The surface this binder covers is built mostly from strands and loops, with exposed hydrophobic side chains scattered among polar and charged ones. It belongs to a conserved conjugative plasmid protein from Sulfolobus acidocaldarius, possibly just one domain of it, and the binder is an 85-residue miniprotein.

Target sequence: MGMEREFRYNELVFLNQLQTRYQLFTSRVMQGLYAVNQEGIFLAKRGKTAKQRFLGKGGDIVVAEKVADWGEVKSVIVMNVRQENVANRPSLTLNILSPVYKEIGDWRVILKDGREIVIPNVDDPYNKLNYVKTRFNLMF

Starting binder: GIIFGPDSDTLDSLAGIRMQIEITEADGEHFLIVFTDGNTYVFRISEDAAERLTFDLDLFLQDYNPDDPEEQQDLVDILKDAVDN

Folding the sequences together gives this model.
Amino acid sequence: MGMEREFRYNELVFLNQLQTRYQLFTSRVMQGLYAVNQEGIFLAKRGKTAKQRFLGKGGDIVVAEKVADWGEVKSVIVMNVRQENVANRPSLTLNILSPVYKEIGDWRVILKDGREIVIPNVDDPYNKLNYVKTRFNLMF
Amino acid sequence: GIIFGPDSDTLDSLAGIRMQIEITEADGEHFLIVFTDGNTYVFRISEDAAERLTFDLDLFLQDYNPDDPEEQQDLVDILKDAVDN
């Protein structure tokens, strides 16, 4: 069983936040929220922030479970690269919304033991991969 | 239609309906946009409110239950606070 751990929000680099857009559904359609640090890759489970801040508790805490150590990673392949509408900019003078597009792709993380983790909807996926490799001195 | 600058009390009518929420920036100003099947609502918010709201929503929505009336109202209250402050 994986173990849930607590992190400060700034201790993790989030990979696939829809930073400007959130969807509410009547069903549980969830894309897992993935993040990384010097240890490896984590899946965020919940936050204590929105509800706890509203009630004056918890602050910027993320509860996440490690899904892989970096030492277990054989390669990361960027795939399914496309342009997506990720935000809308209001024009106060024209009373319209203008779409903003961003390069989005998926990370296929291949582990040394043959398992794979697909991290969907990574923004700026090539540059973010280079950033993560440099930031944490990764060699794959 | 697109409705610019409605009163934050407008959000009370949106509790429990399907919506998409966006926090965005244009020309140095910050906005909360709420898309519904009917109207799109655009609220101006402060920079501090936008940062606070972005942080709160990243994590609140991970285990949000859209069928729970208490959570529906919690979400509306979070949005209203961002608009009012």

At the outset, the binder's second strand runs past the target's Arg21 and Leu24, and its sheet rests on the target's Asn88, Pro90 and Leu97. Its second helix reaches across to the target's Tyr9, Leu33 and Gly47. Every structure and every change in binding described here comes from computation, not measurement. Each round makes substitutions in the binder and compares the result with the baseline, the best design so far.

Round 1 tries I23L+E70L. So, the variant versus the baseline: they are predicted to bind about the same. Ile23, on the binder's second strand, only grazes the target's Thr20, and Glu70, on its third helix, only grazes the target's Lys51. Neither leucine finds a steady partner, so little seems to be given up or gained. The baseline stays.

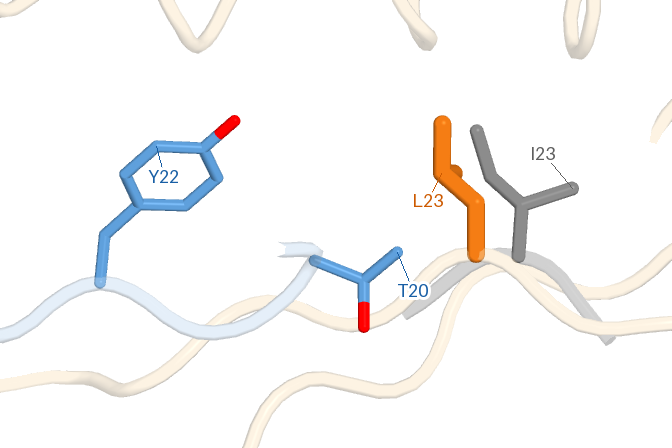
I23L is shown near Thr20 and Tyr22, with the old side chain gray, the new one orange and the target's residues blue. In every panel, a dashed line is a polar contact in that particular model; the text follows the consensus of the predictions, so the two can differ.

Round 2 tries Q62I. What this does to predicted binding is strengthen it. Gln62, on the binder's second helix, rests against the target's Leu33 alone. Isoleucine keeps that contact and adds Ala44, Lys45 and Arg46. A branched hydrocarbon probably suits this spot better than a polar amide, since even lysine and arginine offer nonpolar stems to lean on. A few sheet contacts lapse elsewhere, but Q62I enters the baseline.

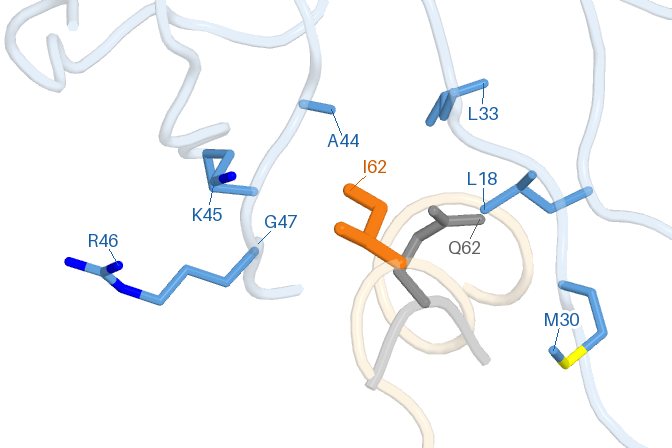
Q62I is shown with the target's Leu33, Ala44, Lys45 and Arg46.

Round 3 tries F55M+P66L. The predicted outcome, with the baseline as the point of comparison, is a gain. On the second helix, Met55 meets the target's Tyr9 and Asp60, just as phenylalanine does. In the following loop, Leu66 trades proline's contact with the target's Arg28 for Leu24 and Thr26. Covering that leucine could help, but the two effects cannot be separated. Both substitutions are carried forward.

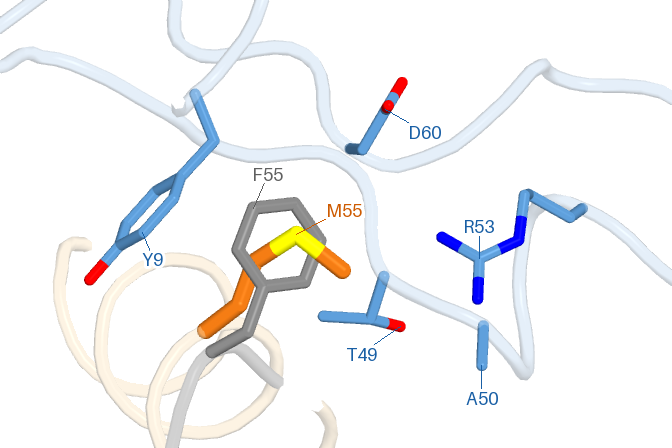
F55M is shown with the target's Tyr9, Arg53 and Asp60.

Round 4 tries F4I+I33Y. Set against the baseline, the variant is expected to bind more weakly. Phe4, on the binder's first strand, covers the target's Leu92, Asn95 and Ile96, while the shorter isoleucine holds none of them steadily. On the third strand, Tyr33 keeps the target's Pro90 but loses Asn88 and Leu97. Either change could loosen the sheet's fit, and neither is kept.

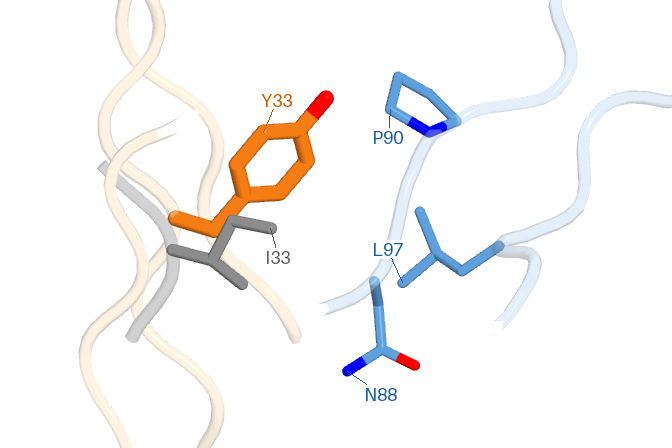
I33Y is shown with the target's Asn88, Pro90 and Leu97.

Round 5 tries T54R. The substitution leaves predicted binding about as it is. Thr54, on the second helix, merely brushes the target's Tyr9 and Gln19, and arginine brushes only Tyr9. A long, charged side chain apparently has room here but nothing to grip, so the baseline is unchanged.

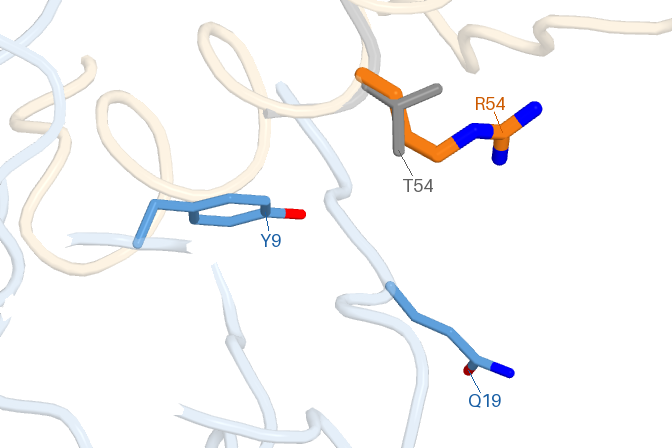
T54R is shown beside the target's Tyr9 and Gln19.

Round 6 tries E22D. The computed outcome is a wash. Glu22, on the binder's second strand, touches the target's Ala87 and hydrogen-bonds to both the backbone and the side chain of Asn88. Aspartate, one carbon shorter, does all of this too, which plausibly explains the tie. Glu22 stays.

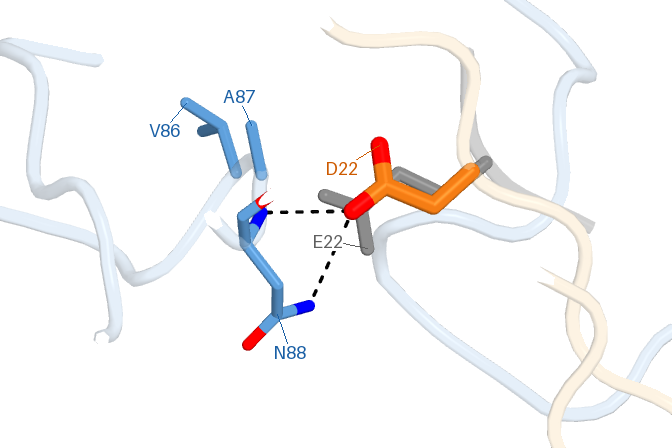
E22D is shown with the target's Val86, Ala87 and Asn88.

Round 7 tries F31Q+D67F. So, this variant versus the baseline: it is predicted to bind far more weakly. Phe31, on the third strand, lies against the target's Pro90 and Leu92, whereas the binder's loop residue Asp67 has no steady partner. The variant cannot be placed on the target with confidence, so its contacts are unknown. Losing the ring from a nonpolar patch is a reasonable suspect, though D67F may contribute. Both are dropped.

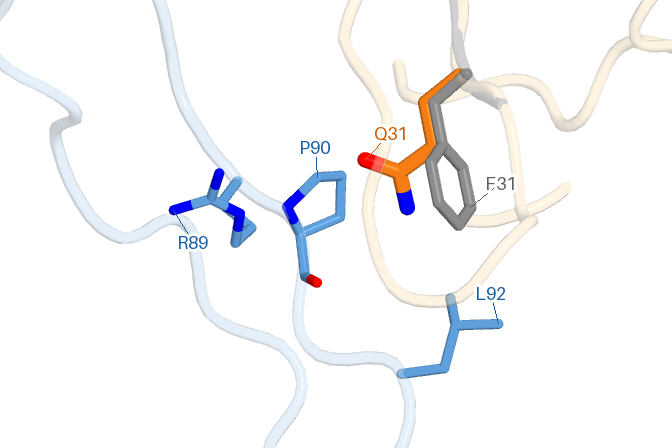
F31Q is shown near the target's Arg89, Pro90 and Leu92, with the variant laid onto the earlier design's pose.

Round 8 tries I2V+Q20A. What the pair does to modelled binding is leave it roughly as is. On the first strand, the smaller Val2 still reaches the target's Leu97. On the second, Gln20 hardly touches the target's Thr20, while Ala20 settles against Arg21 and Phe25. Small gains and losses elsewhere may cancel out, and the baseline stands.

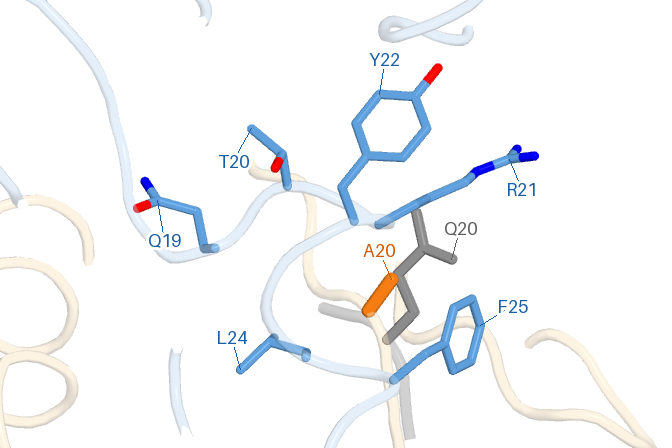
Q20A is shown with the target's Thr20, Arg21 and Phe25.

Round 9 tries M19F+F31Y. Relative to the baseline, the predicted result is a draw. Phe19, on the second strand, makes fuller contact with the target's Leu24 than methionine does. Tyr31 keeps the target's Pro90 but lets go of Leu92. Taken with round 7, this suggests that a ring at binder position 31 may matter more than which ring it is. Neither substitution is adopted.

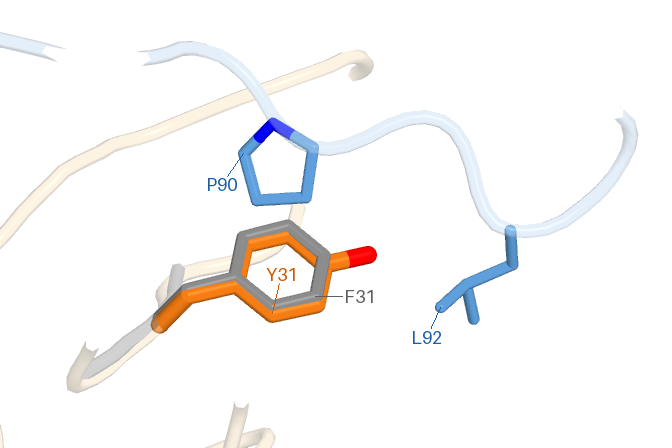
F31Y is shown with the target's Pro90 and Leu92.

Round 10 tries F4S+L59N. Against the baseline, the variant is predicted to bind much more weakly. Leu59, on the second helix, nestles among the target's Tyr9, Gly47, Lys48, Asp60, Ile61 and Val62, but asparagine only skims Gly47. Ser4 likewise keeps just a faint touch on the target's Leu92 and Asn95. Two hydrophobic anchors become smaller and polar at once, so either or both may be responsible. The baseline is retained.

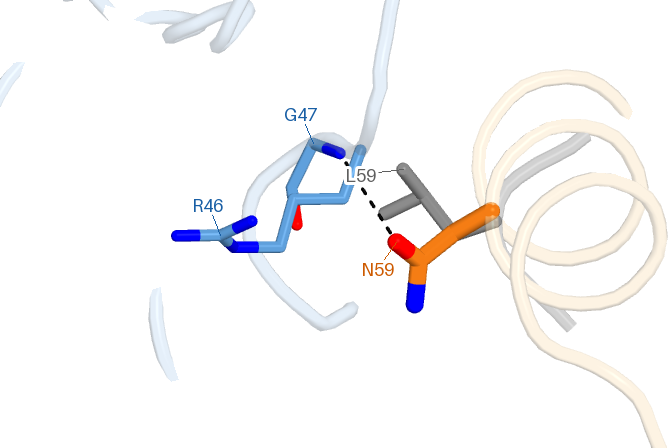
L59N is shown beside the target's Arg46 and Gly47, with the old binder laid onto the new pose.

Round 11 tries E25K+I33L. The effect on expected binding is to leave it about the same. Glu25, on the second strand, is only just in reach of the target's Arg89, and lysine has no steady contact, which may be why reversing the charge passes unnoticed. Leu33 on the binder keeps the target's Asn88 and Leu97 while releasing Pro90. Nothing is carried forward.

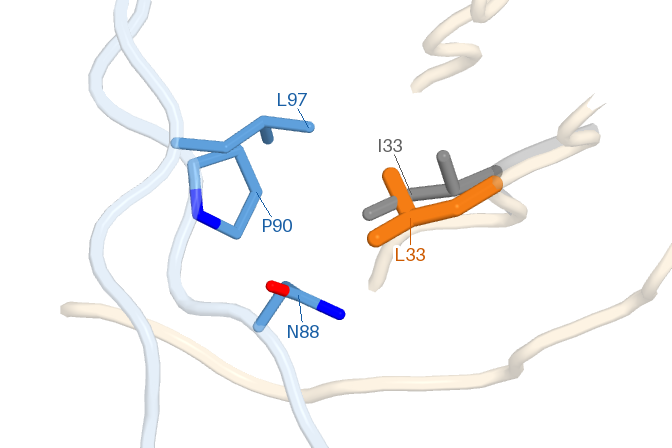
I33L is shown with the target's Asn88, Pro90 and Leu97.

Round 12 tries I21A+E22R. The predicted outcome is again a wash. On the second strand, Ala21 gives up isoleucine's faint contacts with the target's Gln19 and Thr20. Arg22 still hydrogen-bonds to the target's Asn88 and stretches on to Val86 and to Asn85, where it makes further hydrogen bonds. On this baseline, hydrogen bonding at position 22 seems to count for more than the sign of the charge. The baseline holds.

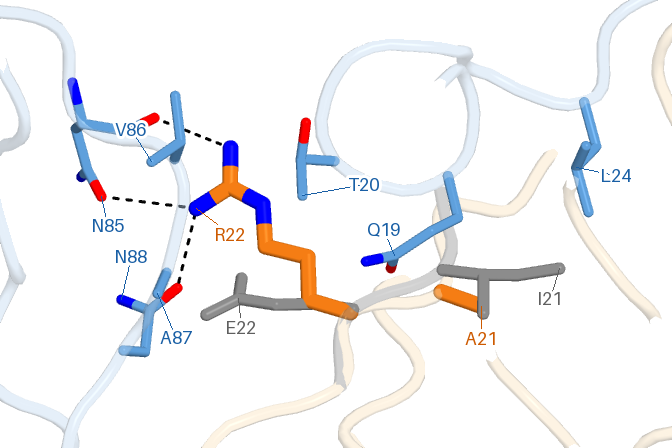
E22R and I21A are shown with the target's Gln19, Thr20, Asn85 and Asn88.

Round 13 tries R18I+Y64F. So, the variant versus the baseline: it is predicted to bind far more tightly. Both positions lie in binder loops. Arg18 leans on the target's Phe25, whereas Ile18 moves onto Leu24; Tyr64 touches that same leucine, but Phe64 has no steady contact.

Along the second strand, the binder's Met19 now reaches the target's Phe25, Gln20 hydrogen-bonds to the target's Gln23, and Ile21 pairs backbone to backbone with the target's Tyr22. A nonpolar residue at 18 may help seat this strand, although Y64F could share the credit. Both join the baseline.

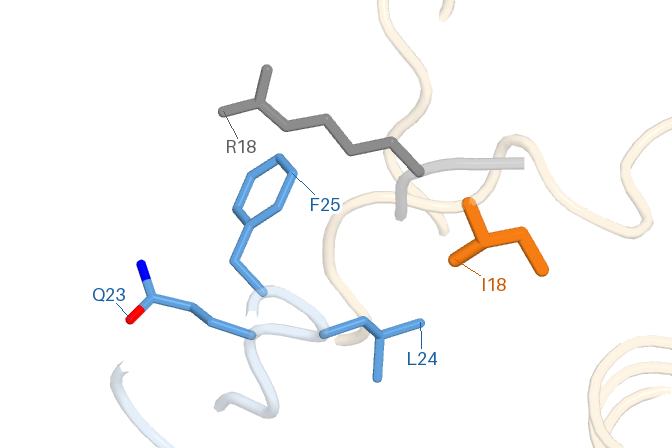
R18I is shown with the target's Gln23, Leu24 and Phe25.

Round 14 tries I2L+E22N. What these do to predicted binding is weaken it sharply. Leu2 keeps the target's Leu97 and adds Ile96. In the current baseline, Glu22 forms a salt bridge with the target's Arg21; neutral Asn22 loses it while keeping the bonds to Asn88. The binder's Gln20 also detaches from Arg21 and Gln23.

The bridge may matter now that the strand is more closely seated. It is absent from the baseline of round 12, which could explain why arginine is tolerated there. Still, I2L cannot be ruled out, and both substitutions are discarded.

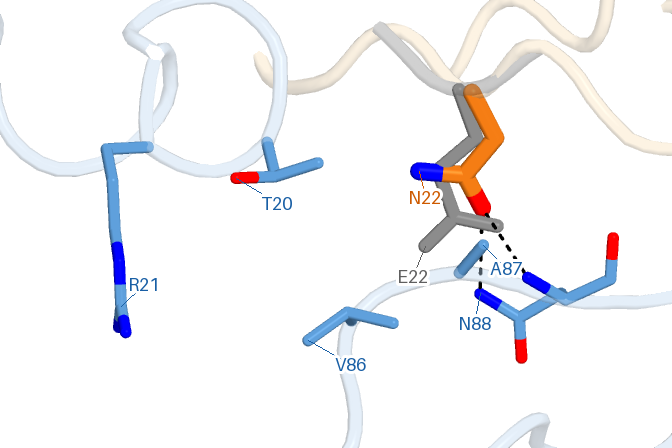
E22N is shown with the target's Arg21, Ala87 and Asn88.

Round 15 tries D63N+L75V. Compared with the baseline, the modelled outcome is a loss. Asp63, just after the second helix, lies against the target's Arg46, while asparagine barely reaches it or Lys45. On the third helix, Val75 actually improves on leucine's contact with the target's Leu24. Removing a negative charge beside basic residues may be the cost, though it is not tested alone. The baseline stays.

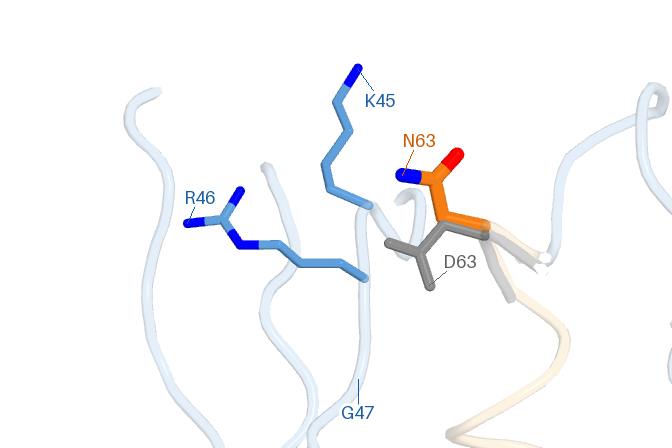
D63N is shown with the target's Lys45, Arg46 and Gly47.

Round 16 tries Q20E+I62Q. Next to the baseline, this variant is expected to bind far more weakly. Glu20 gains a salt bridge with the target's Arg21 but gives up the hydrogen bond to Gln23. Gln62 retreats to the target's Leu33, abandoning Ala44, Lys45 and Arg46. This undoes round 2, so position 62 probably explains at least part of the drop. Neither change is kept.

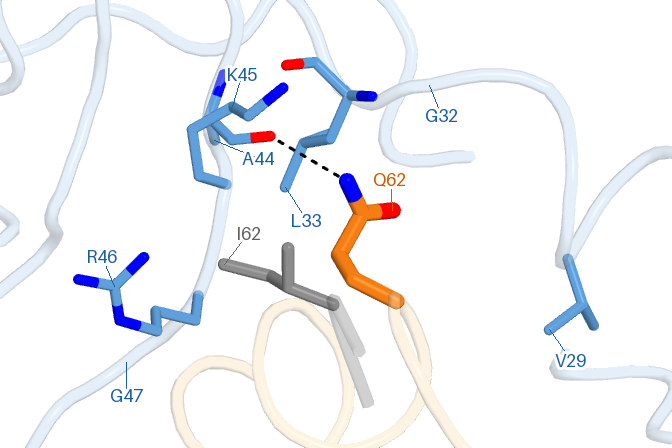
I62Q is shown with the target's Leu33, Ala44, Lys45 and Arg46.

Round 17 tries I18K+L57Y. The pair weakens predicted binding by a large margin. Lys18 only skims the target's Leu24, where isoleucine sits snugly. On the second helix, Tyr57 keeps leucine's contact with the target's Tyr22 and adds a hydrogen bond to the backbone of Thr20. However, the binder shifts, and its Ile23 loses its own backbone bond to Thr20. The charge at 18, the bulk at 57 or both may unseat the strand. The baseline remains.

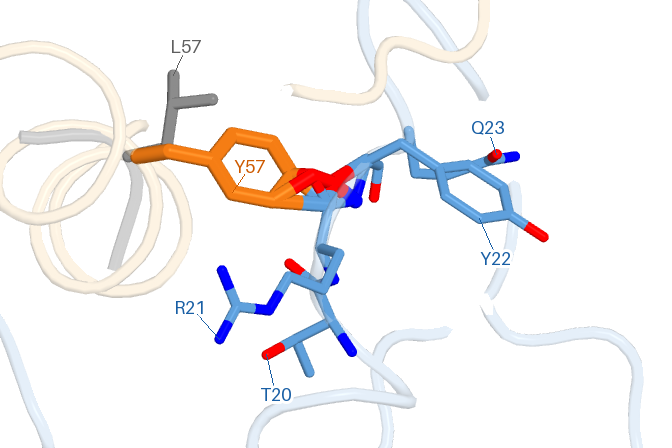
L57Y is shown with the target's Thr20, Arg21 and Tyr22.

Round 18 tries F4Y+T54R. The predicted outcome against the baseline is a tie. Tyr4 stays on the target's Asn95 and exchanges contact with Leu92 for a hydrogen bond to the backbone of Ile96, apparently an even trade. Arg54, like threonine, touches the target's Gln19 and bonds to Tyr22 through its own backbone, which needs no particular side chain. The baseline is unchanged.

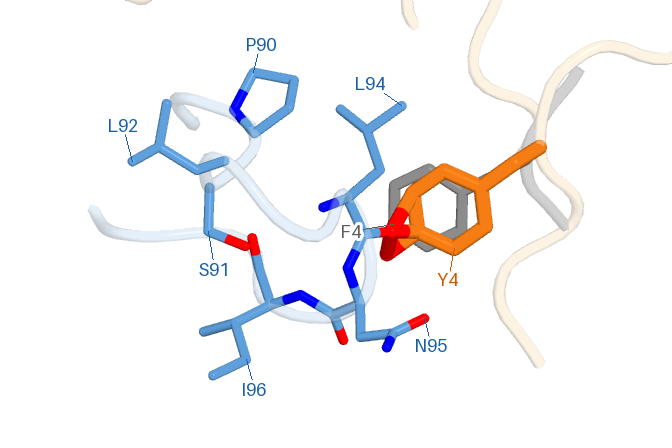
F4Y is shown with the target's Leu92, Asn95 and Ile96.

The best design overall is the one from round 13, carrying R18I+F55M+Q62I+Y64F+P66L. It is predicted to bind far more tightly than the starting binder, and its interface is modelled with confidence.

Final binder: GIIFGPDSDTLDSLAGIIMQIEITEADGEHFLIVFTDGNTYVFRISEDAAERLTMDLDLFLIDFNLDDPEEQQDLVDILKDAVDN

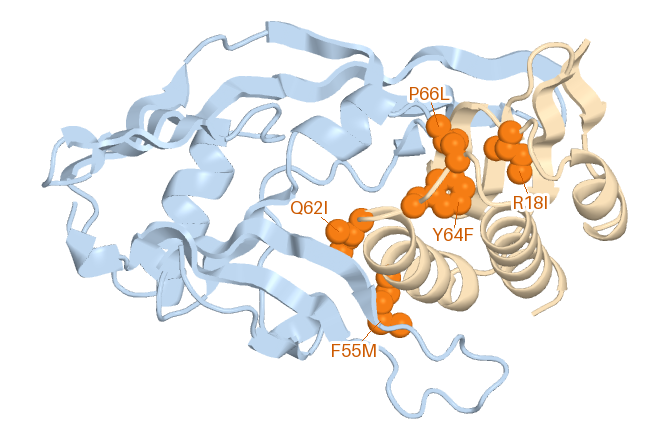
The whole final complex is shown with the target pale blue, the binder pale orange and the side chains that differ from the start as orange spheres.

For this target, the predictions favor a binder whose second strand pairs with the target's backbone from Thr20 to Leu24, with nonpolar residues such as Ile18 and Leu66 covering the target's Leu24. Binder position 22 is best served by a hydrogen-bonding side chain facing the target's Asn88, with glutamate also able to bridge to Arg21. On the sheet, the predictions favor aromatic rings at binder positions 4 and 31 and isoleucine or leucine at 33, spread over the target's surface from Asn88 to Leu97.

On the second helix, they favor Leu59 against the target's Gly47 and Val62, and Ile62 against the target's Leu33 and Ala44, followed by the acidic Asp63 beside the target's Arg46. Ile62 has the cleanest support, since it is tested alone; most other preferences are inferred from paired substitutions. Binder positions 23, 25, 54 and 70 look tolerant of the changes tried. The predictions argue against shrinking the ring at 4, putting polar or charged side chains at 18, 31, 59 or 62, removing the charge at 22 or 63, and placing bulky tyrosines at 33 or 57.